Engineer: The target is WD repeat-containing and planar cell polarity effector protein fritz homolog: ALSGGQLGPGELLQQRLRCGQVDQALGILGAMEWSTMGTECYRALTSVTDYLLRLELDQTREAQLEAALGVFYVPPRPLSDSVVLEYRGPISKYARRFFHHLLRHQRFEKAFLLAVDIGARDLFMV

The starting antibody Fv, numbered sequentially along each chain, is: VH: EVQLQQSGAELVKPGSSVKISCKTSGDTFTDYDMNWVKQSHGKSLEWIGNIFPEFDFTRYNQKFKGKATLTVDKSSSTAYIQLNSLTSEDSAVYYCARPLEVYSLLSGLALAYWGQGTTLTVSS VL: DIVMTQSPASLSASVGDTVTITCRASEFIIHGLTWYQQKQGGSPQLLVYAAENLADAVPSRFSGSGSGTQFSLKINRLQPEDFGTYYCQHSRSDPAAFGGGTKLEIK

Here is the predicted structure of the unmutated complex.
């Protein structure tokens, strides 16, 4: 993926995260193409979400998590069926971690609205 | 075809309250949140809040908490906004609007269907 | 709260012109920008959602683009019915944030 001695978008995104430049990493993520780089898009998405979920949640990090997850759940153009089938399960684990962080920080309205996106009604029983 | 019909213009005195209605036809009322938007003369649009009829769940812009109360009557497919303690600052056109898809945290808001607007004038 | 800044505030153009209206967000957004058109005396109407998708029945001479903090609405070959006020909106902000509007007037 990192051929020719220049950074690909996935490697550049990881560099931005290591420097704490989350908005720049999100910009790279939003520009990446799932149809040709599905594995790289998945790794980029989970890297950003994991990075943010390891930090104390605040309003800025909530917005950044929403933006990151939106790349998969509400893409501007539909993702192929094969991409959705392969990555929905693994990505939902990160969405569920976000849900539980929202609950822990008493962000109940956002938690409810996130559950609508991931379609997991059993989250309200936890 | 989805239509939102609002109640008529209101002329009221400062300190009073008003209730504006928005009746939905051509749609399943409980499948979508209903949004309310304020447009002051010569100014932009301000989101007031939304209500989810199926869940009795209401969200407010902090600026309008205490000023606005959103309710629904599912049997008549009608949404309401009540505005309290009216001042001249509340004079505006008020719109109800239904999104293209029900609002969720990740999907965001795109308001596809709008009522005709209700002009509220608060004067002494 | 997120601030949406539209420019220009007003614009004079002739039928047949091509115009571009911009919207700048105070915070980074990926795909969540909506455009509305409001003609004199009417309600806002959905024009573009998710930055670049045209709503039903919107002519192809309209196009939306952009990402991050900068978004644009382009109107090619202006028609008489295109004059009015255009608003952008951040679709994921809480509260929902609208731009100040761009009034497009006939020259």
């Amino acid at each position: 993926a990192l051929s020719g001695g220049q950074l690909g978008p996935g490697e550049l995104l990881q560099q931005r995260l290591r420097c704490g430049q989350v908005d720049q990493a999100l910009g790279i993520l939003g520009a990446m193409e799932w149809s040709t780089m599905g594995t790289e898009c998945y790794r980029a998405l989970t890297s950003v979400t994991d990075y943010l979920l390891r930090l104390e949640l605040d309003q800025t990090r909530e917005a950044q998590l929403e933006a990151a997850l939106g790349v998969f759940y509400v893409p501007p153009r539909p993702l192929s069926d094969s991409v959705v089938l392969e990555y929905r399960g693994p990505i939902s684990k990160y969405a569920r971690r976000f849900f539980h962080h929202l609950l822990r920080h008493q962000r109940f309205e956002k938690a409810f609205l996130l559950a609508v996106d991931i379609g997991a009604r059993d989250l309200f029983m936890v | 075809e989805v239509q939102l019909q609002q109640s008529g213009a209101e002329l009221v005195k400062p300190g009073s309250s008003v209730k504006i209605s928005c009746k939905t036809s051509g749609d399943t009322f409980t499948d979508y949140d209903m949004n309310w938007v304020k447009q002051s003369h010569g100014k932009s649009l301000e989101w007031i809040g939304n209500i989810f009829p199926e869940f009795d769940f209401t969200r407010y812009n902090q600026k309008f908490k205490g000023k606005a109360t959103l309710t629904v009557d599912k049997s008549s497919s009608t949404a309401y906004i009540q505005l309290n303690s009216l001042t001249s600052e509340d004079s505006a056109v008020y719109y109800c609007a239904r999104p293209l898809e029900v609002y969720s945290l990740l999907s965001g808001l795109a308001l596809a269907y709008w009522g005709q607007g209700t002009t509220l004038t608060v004067s002494s | 709260d997120i601030v949406m800044t539209q420019s220009p505030a007003s614009l004079s153009a002739s039928v047949g012109d091509t115009v571009t209206i911009t919207c700048r967000a105070s915070e980074f957004i990926i795909h969540g920008l909506t455009w509305y058109q409001q003609k004199q005396g009417g309600s806002p109407q959905l024009l573009v959602y998710a930055a670049e998708n045209l709503a039903d029945a919107v002519p192809s001479r309209f196009s939306g683009s952009g990402s991050g903090t900068q978004f644009s609405l382009k109107i090619n070959r202006l028609q008489p019915e295109d004059f009015g006020t255009y608003y952008c909106q951040h679709s994921r902000s809480d509260p929902a944030a609208f731009g100040g509007g761009t009034k497009l007037e006939i020259k």

Analyst: Every structure and binding outcome here is a computed prediction, and none is measured.

Engineer: The first trial pairs light H31Y with light R92Y. His31, in CDR-L1, rests on the target's Pro76, while Arg92, in CDR-L3, grazes its Glu66. Does this variant bind more tightly than the starting sequence?

Analyst: No, it is predicted to bind far less tightly. No reliable pose emerges, so the contacts offer no explanation, and neither swap can be blamed alone.

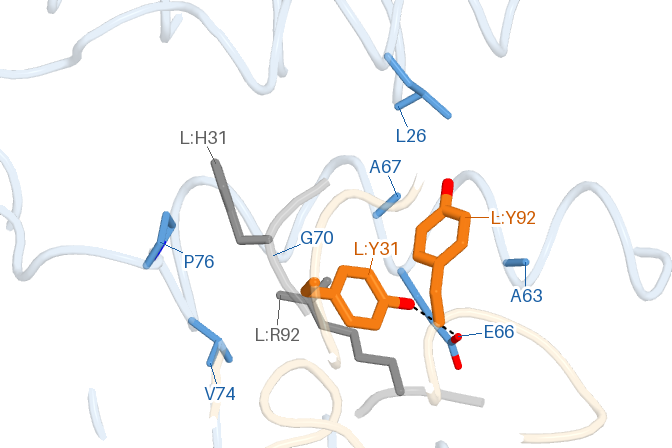
Light H31Y and R92Y near the target's Pro76 and Glu66, with old side chains gray, new ones orange and target residues blue. In every panel, a dashed line is a polar contact in that particular model; the text follows the consensus of the predictions, so the two can differ.

Engineer: What would you expect from heavy S104V with L106Q, in CDR-H3? Ser104 touches the target's Val116 and hydrogen-bonds to Asp117. Leu106 lies against its Glu66, Leu69, Tyr73, Leu114 and Asp117, with a backbone hydrogen bond to Asp117.

Analyst: They probably weaken binding greatly, and the model cannot place the antibody with confidence. Valine lacks serine's hydroxyl, and glutamine brings a polar amide to a largely greasy patch. Either could be costly.

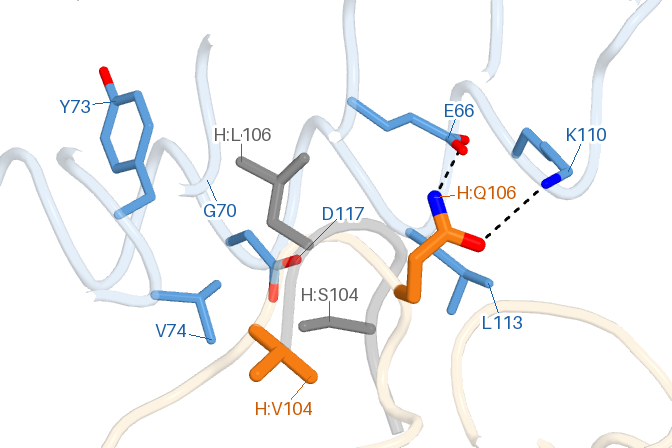
Heavy S104V and L106Q with the target's Tyr73, Leu113 and Asp117.

Engineer: Would heavy L105N with S107D hurt the grip? Leu105 contacts the target's Glu66, Lys110, Leu113 and Leu114, and its backbone hydrogen-bonds to Leu113 and Asp117. Ser107 just brushes the target's Val74 and Asp117.

Analyst: Yes, predicted binding falls sharply, with no dependable pose. Asparagine may be too short to cover leucine's patch, and the new aspartate may repel the target's Asp117.

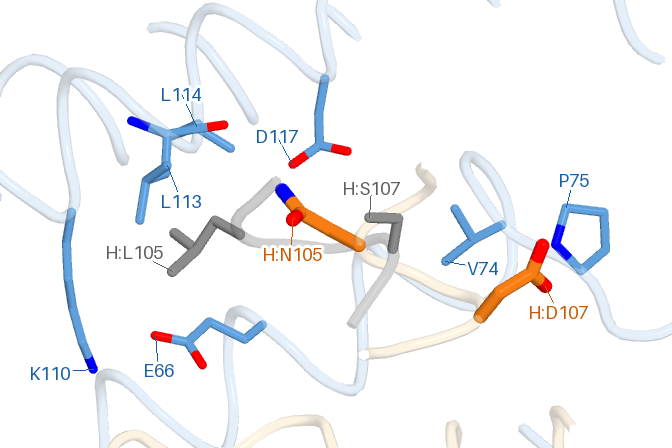
Heavy L105N and S107D laid onto the parent's pose, near the target's Leu113, Leu114 and Asp117.

Engineer: Next come light G32Y and R92Y. Gly32 has no steady target contact, and Arg92 only skims the target's Glu66. Is binding tighter than with the parent sequence?

Analyst: Yes, it is predicted to be tighter, and this becomes the parent sequence. Tyr32 settles on the target's Ala67 and Tyr92 on its Ala63. Light Ile30 loses Ala67, while heavy Leu106 gains the target's Val74. Small alanines plausibly leave room for rings to lie against the helix, though the credit belongs to the pair.

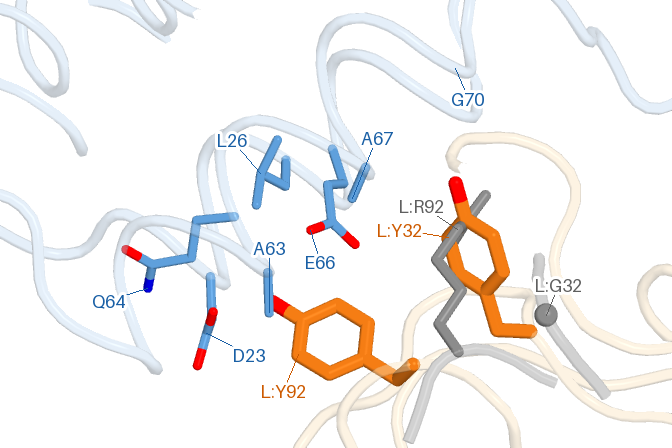
Light G32Y and R92Y by the target's Ala63 and Ala67, with the old binder laid onto the new pose.

Engineer: What should light H31Y do by itself? His31 still sits on the target's Pro76.

Analyst: It probably strengthens binding, and it is carried forward. Tyr31 keeps Pro76 and reaches the target's Gly30, although heavy Leu106 lets go of Val74. The larger ring likely covers more surface. Tyr31 and Tyr92 fared badly together when light position 32 was glycine, so their value appears to depend on their surroundings.

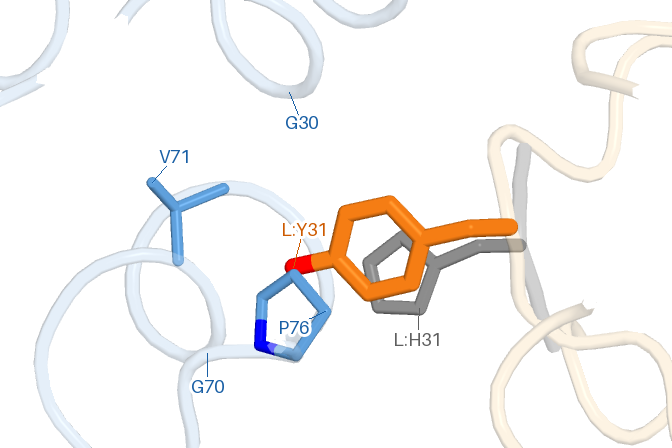
Light H31Y with the target's Gly30 and Pro76.

Engineer: Would heavy S107L with light N53Y loosen the hold? Ser107 now leans on the target's Val74, and Asn53, in CDR-L2, hydrogen-bonds to the backbone of its Pro76.

Analyst: Yes, the predicted loss is large. Leu107 still meets Val74, and Tyr53 lies against the target's Pro76 and Arg77, but the hydrogen bond is gone. Added bulk may be a poor substitute for that bond, or leucine may crowd its loop.

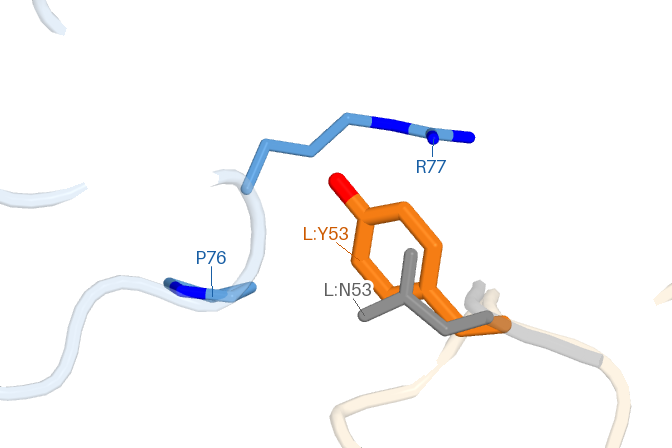
Light N53Y beside the target's Pro76 and Arg77.

Engineer: Light Ile30 touches the target's Leu26. Does I30K bind more tightly than the parent sequence?

Analyst: No, far less tightly in the prediction. The antibody takes a different pose, with Lys30 against the target's Leu113 and salt-bridged to Asp117. CDR-H3 holds those residues in the parent sequence, so the new bridge seems to come at the expense of the original fit.

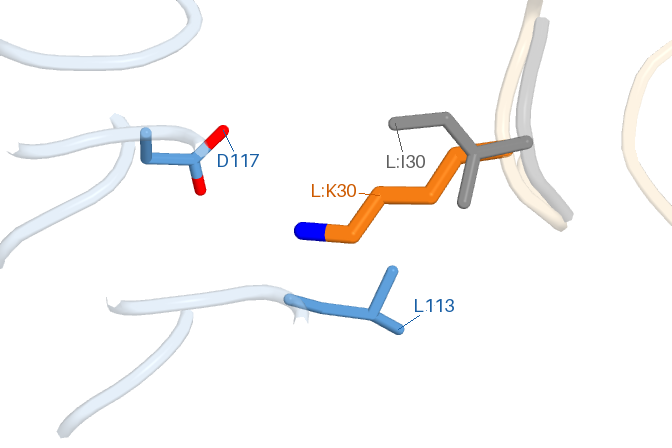
Light I30K with the target's Leu113 and Asp117, the old binder laid onto the new pose.

Engineer: What do you expect from heavy F55D with light Y32L? Phe55, in CDR-H2, rests against the target's Phe112, and Tyr32 covers its Ala67.

Analyst: Probably much weaker binding, with no trustworthy pose. Both swaps remove a ring from a nonpolar contact, and aspartate adds a charge beside the target's Phe112. Their shares of the loss cannot be separated.

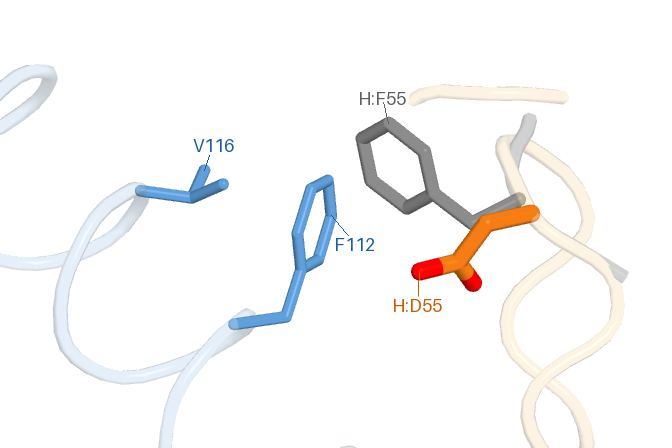
Heavy F55D laid onto the parent's pose, near the target's Phe112 and Val116.

Engineer: Would light Y31L hurt? Tyr31 spans the target's Gly30 and Pro76.

Analyst: Yes, it should weaken binding severely, and the model finds no convincing arrangement. Histidine and tyrosine can both serve here, which suggests that a flat ring suits Pro76 better than a branched aliphatic chain does.

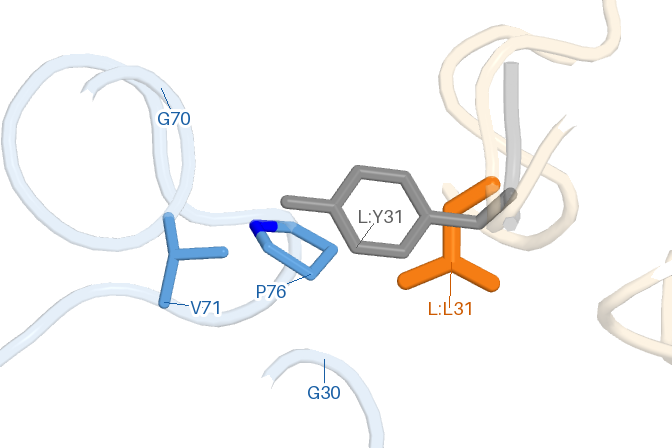
Light Y31L with the target's Gly30, Val71 and Pro76.

Engineer: Light Y32F removes just the hydroxyl from the ring on the target's Ala67. Is that tighter than the parent sequence?

Analyst: No, predicted binding is far weaker. Phe32 touches the target's Ala63, Glu66 and Ala67, but the pose shifts. Light Ile30 moves from Leu26 to Ala67, light Tyr31 loses Pro76, and heavy CDR-H2 rearranges around the target's Phe112. The hydroxyl may help position the ring, but no hydrogen bond is evident to explain so large an effect.

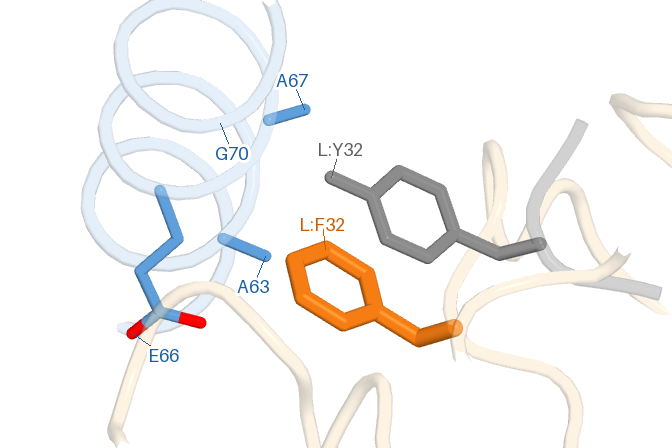
Light Y32F with the target's Ala63, Glu66 and Ala67.

Engineer: How would heavy L106V with light Y31G affect binding? Leu106 fills the patch around the target's Leu69, Tyr73 and Leu114, and Tyr31 contacts its Gly30 and Pro76.

Analyst: They probably weaken it greatly, leaving the pose uncertain. Valine shortens one side chain and glycine removes the other, so lost packing at either site could be responsible.

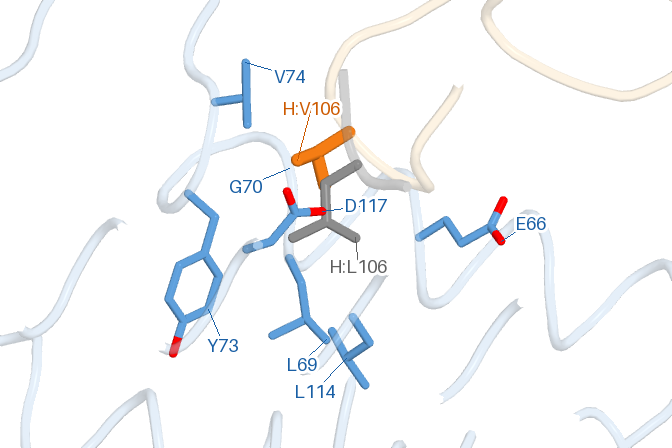
Heavy L106V with the target's Leu69, Tyr73 and Leu114.

Engineer: Would heavy Y103V with L105Q harm the grip? Tyr103 has no stable contact in this parent sequence, while Leu105 meets the target's Glu66, Lys110, Leu113 and Leu114.

Analyst: Yes, binding is expected to weaken, though less drastically. Val103 picks up the target's Leu113 and Val116. Gln105 hydrogen-bonds to Glu66 and, through its backbone, to Asp117, and keeps Lys110 and Leu113 but loses Leu114. That lost nonpolar contact may outweigh the gains, or valine may alter the loop's shape.

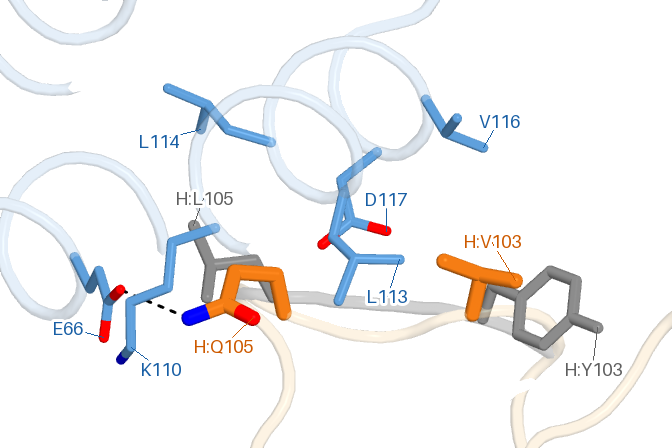
Heavy Y103V and L105Q with the target's Glu66, Leu113, Leu114 and Val116.

Engineer: Heavy Phe52, in CDR-H2, sits against the target's Leu113. Does F52Y bind more tightly?

Analyst: No, about as tightly by prediction, so the parent sequence stays. Tyr52 makes the same contact, suggesting that the ring does the work and the hydroxyl adds little.

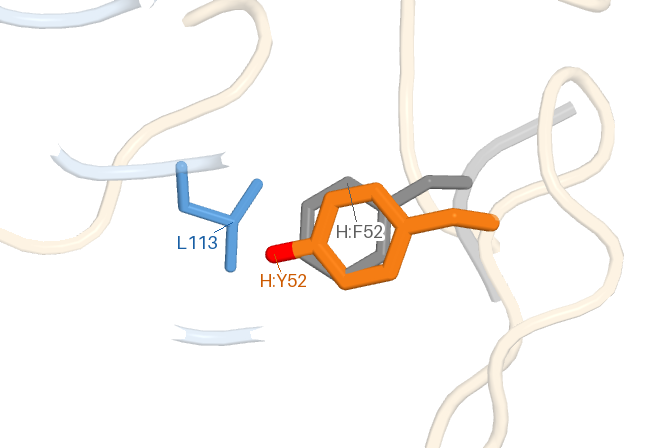
Heavy F52Y against the target's Leu113.

Engineer: What would heavy L106F with light I30L do? Leu106 contacts the target's Glu66, Leu69, Tyr73, Leu114 and Asp117, including a backbone hydrogen bond to Asp117. Ile30 touches its Leu26.

Analyst: They probably strengthen binding, and both join the parent sequence. Phe106 keeps those neighbours and adds the target's Gly70 and Val74, though the hydrogen bond no longer appears. Leu30 only brushes the target's Leu26, Gly27, Gly30 and Ala67, while light Phe28 gains contact with Leu26. Fuller packing by Phe106 is a plausible cause, but neither swap is tried alone.

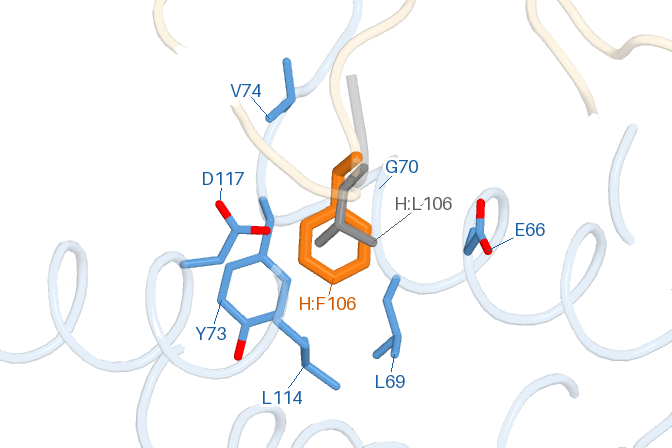
Heavy L106F among the target's Leu69, Gly70, Tyr73, Val74 and Leu114.

Engineer: Would heavy Y103P with light N53D hurt? Tyr103 now rests on the target's Leu113, and Asn53 hydrogen-bonds to the backbone of its Pro76.

Analyst: Yes, predicted binding drops steeply, and no pose is credible. Proline may distort CDR-H3, while aspartate cannot donate a side-chain hydrogen bond as asparagine can. Either could account for it.

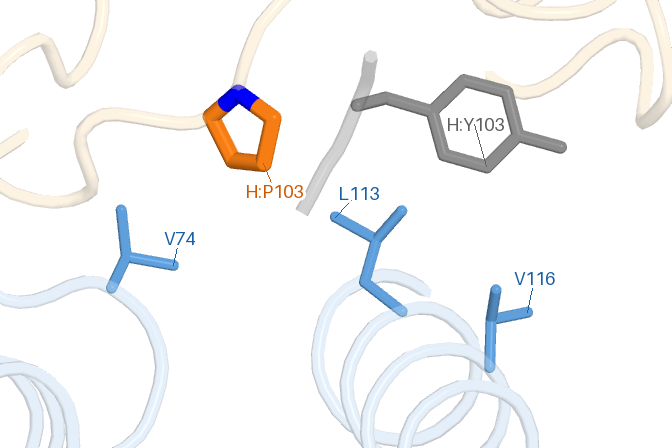
Heavy Y103P laid onto the parent's pose, near the target's Val74, Leu113 and Val116.

Engineer: Take heavy S104F with L105R. Ser104 hydrogen-bonds to the target's Asp117. Leu105 does so through its backbone and touches Glu66, Lys110, Leu113 and Leu114. Is this variant tighter?

Analyst: No, it is predicted to bind about as tightly, and the parent sequence stands. Phe104 lies on the target's Leu113 and Val116, with a backbone hydrogen bond to Asp117. Arg105 keeps leucine's contacts and forms salt bridges with the target's Glu62 and Glu66, but sits near its positive Lys110. Arginine's long stem seems able to replace leucine's packing, while repulsion may offset the bridges.

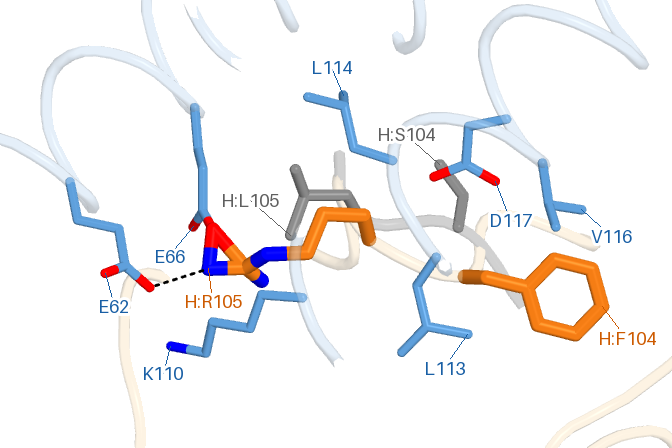
Heavy S104F and L105R with the target's Glu62, Glu66, Lys110, Leu113 and Asp117.

Engineer: Which design comes out best overall?

Analyst: The one with heavy L106F and light I30L, H31Y, G32Y and R92Y. It has a confidently modelled interface and is predicted to bind far better than the start.

Its sequence is: VH: EVQLQQSGAELVKPGSSVKISCKTSGDTFTDYDMNWVKQSHGKSLEWIGNIFPEFDFTRYNQKFKGKATLTVDKSSSTAYIQLNSLTSEDSAVYYCARPLEVYSLFSGLALAYWGQGTTLTVSS VL: DIVMTQSPASLSASVGDTVTITCRASEFILYYLTWYQQKQGGSPQLLVYAAENLADAVPSRFSGSGSGTQFSLKINRLQPEDFGTYYCQHSYSDPAAFGGGTKLEIK

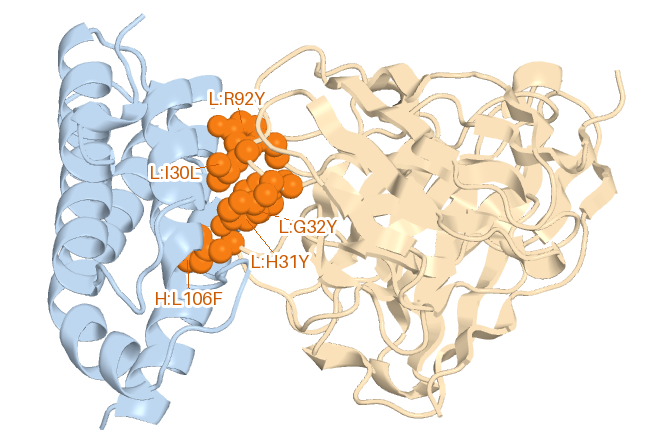
The whole final complex, with the target pale blue, the binder pale orange and side chains that differ from the start as orange spheres.

Engineer: What does this target want from a binder?

Analyst: The predictions favor broad packing on its helices, with a few well-placed polar contacts. In the heavy chain, that means a large hydrophobic residue at 106, against the target's Leu69, Tyr73 and Leu114, and a side chain at 105 that reaches Leu113 and Leu114. Positions 104 and 105 hydrogen-bond to the target's Asp117, while rings at 52, 55 and 57 cover the area around its Phe112 and Leu113.

In the light chain, they favor tyrosines at 31, 32 and 92, over the target's Pro76, Ala67 and Ala63. Phe28 covers the target's Leu26, with an aliphatic residue nearby at 30. Asn53 bonds to the backbone of the target's Pro76, and Glu52 pairs with its Arg77.

The clearest things to avoid are lysine at light 30, leucine at light 31 and phenylalanine at light 32. Shortening heavy 105 or 106, or replacing heavy Phe55 or light Asn53, also looks risky, though that evidence comes from paired swaps. Extra contacts or salt bridges alone do not ensure better predicted binding, especially when the pose moves.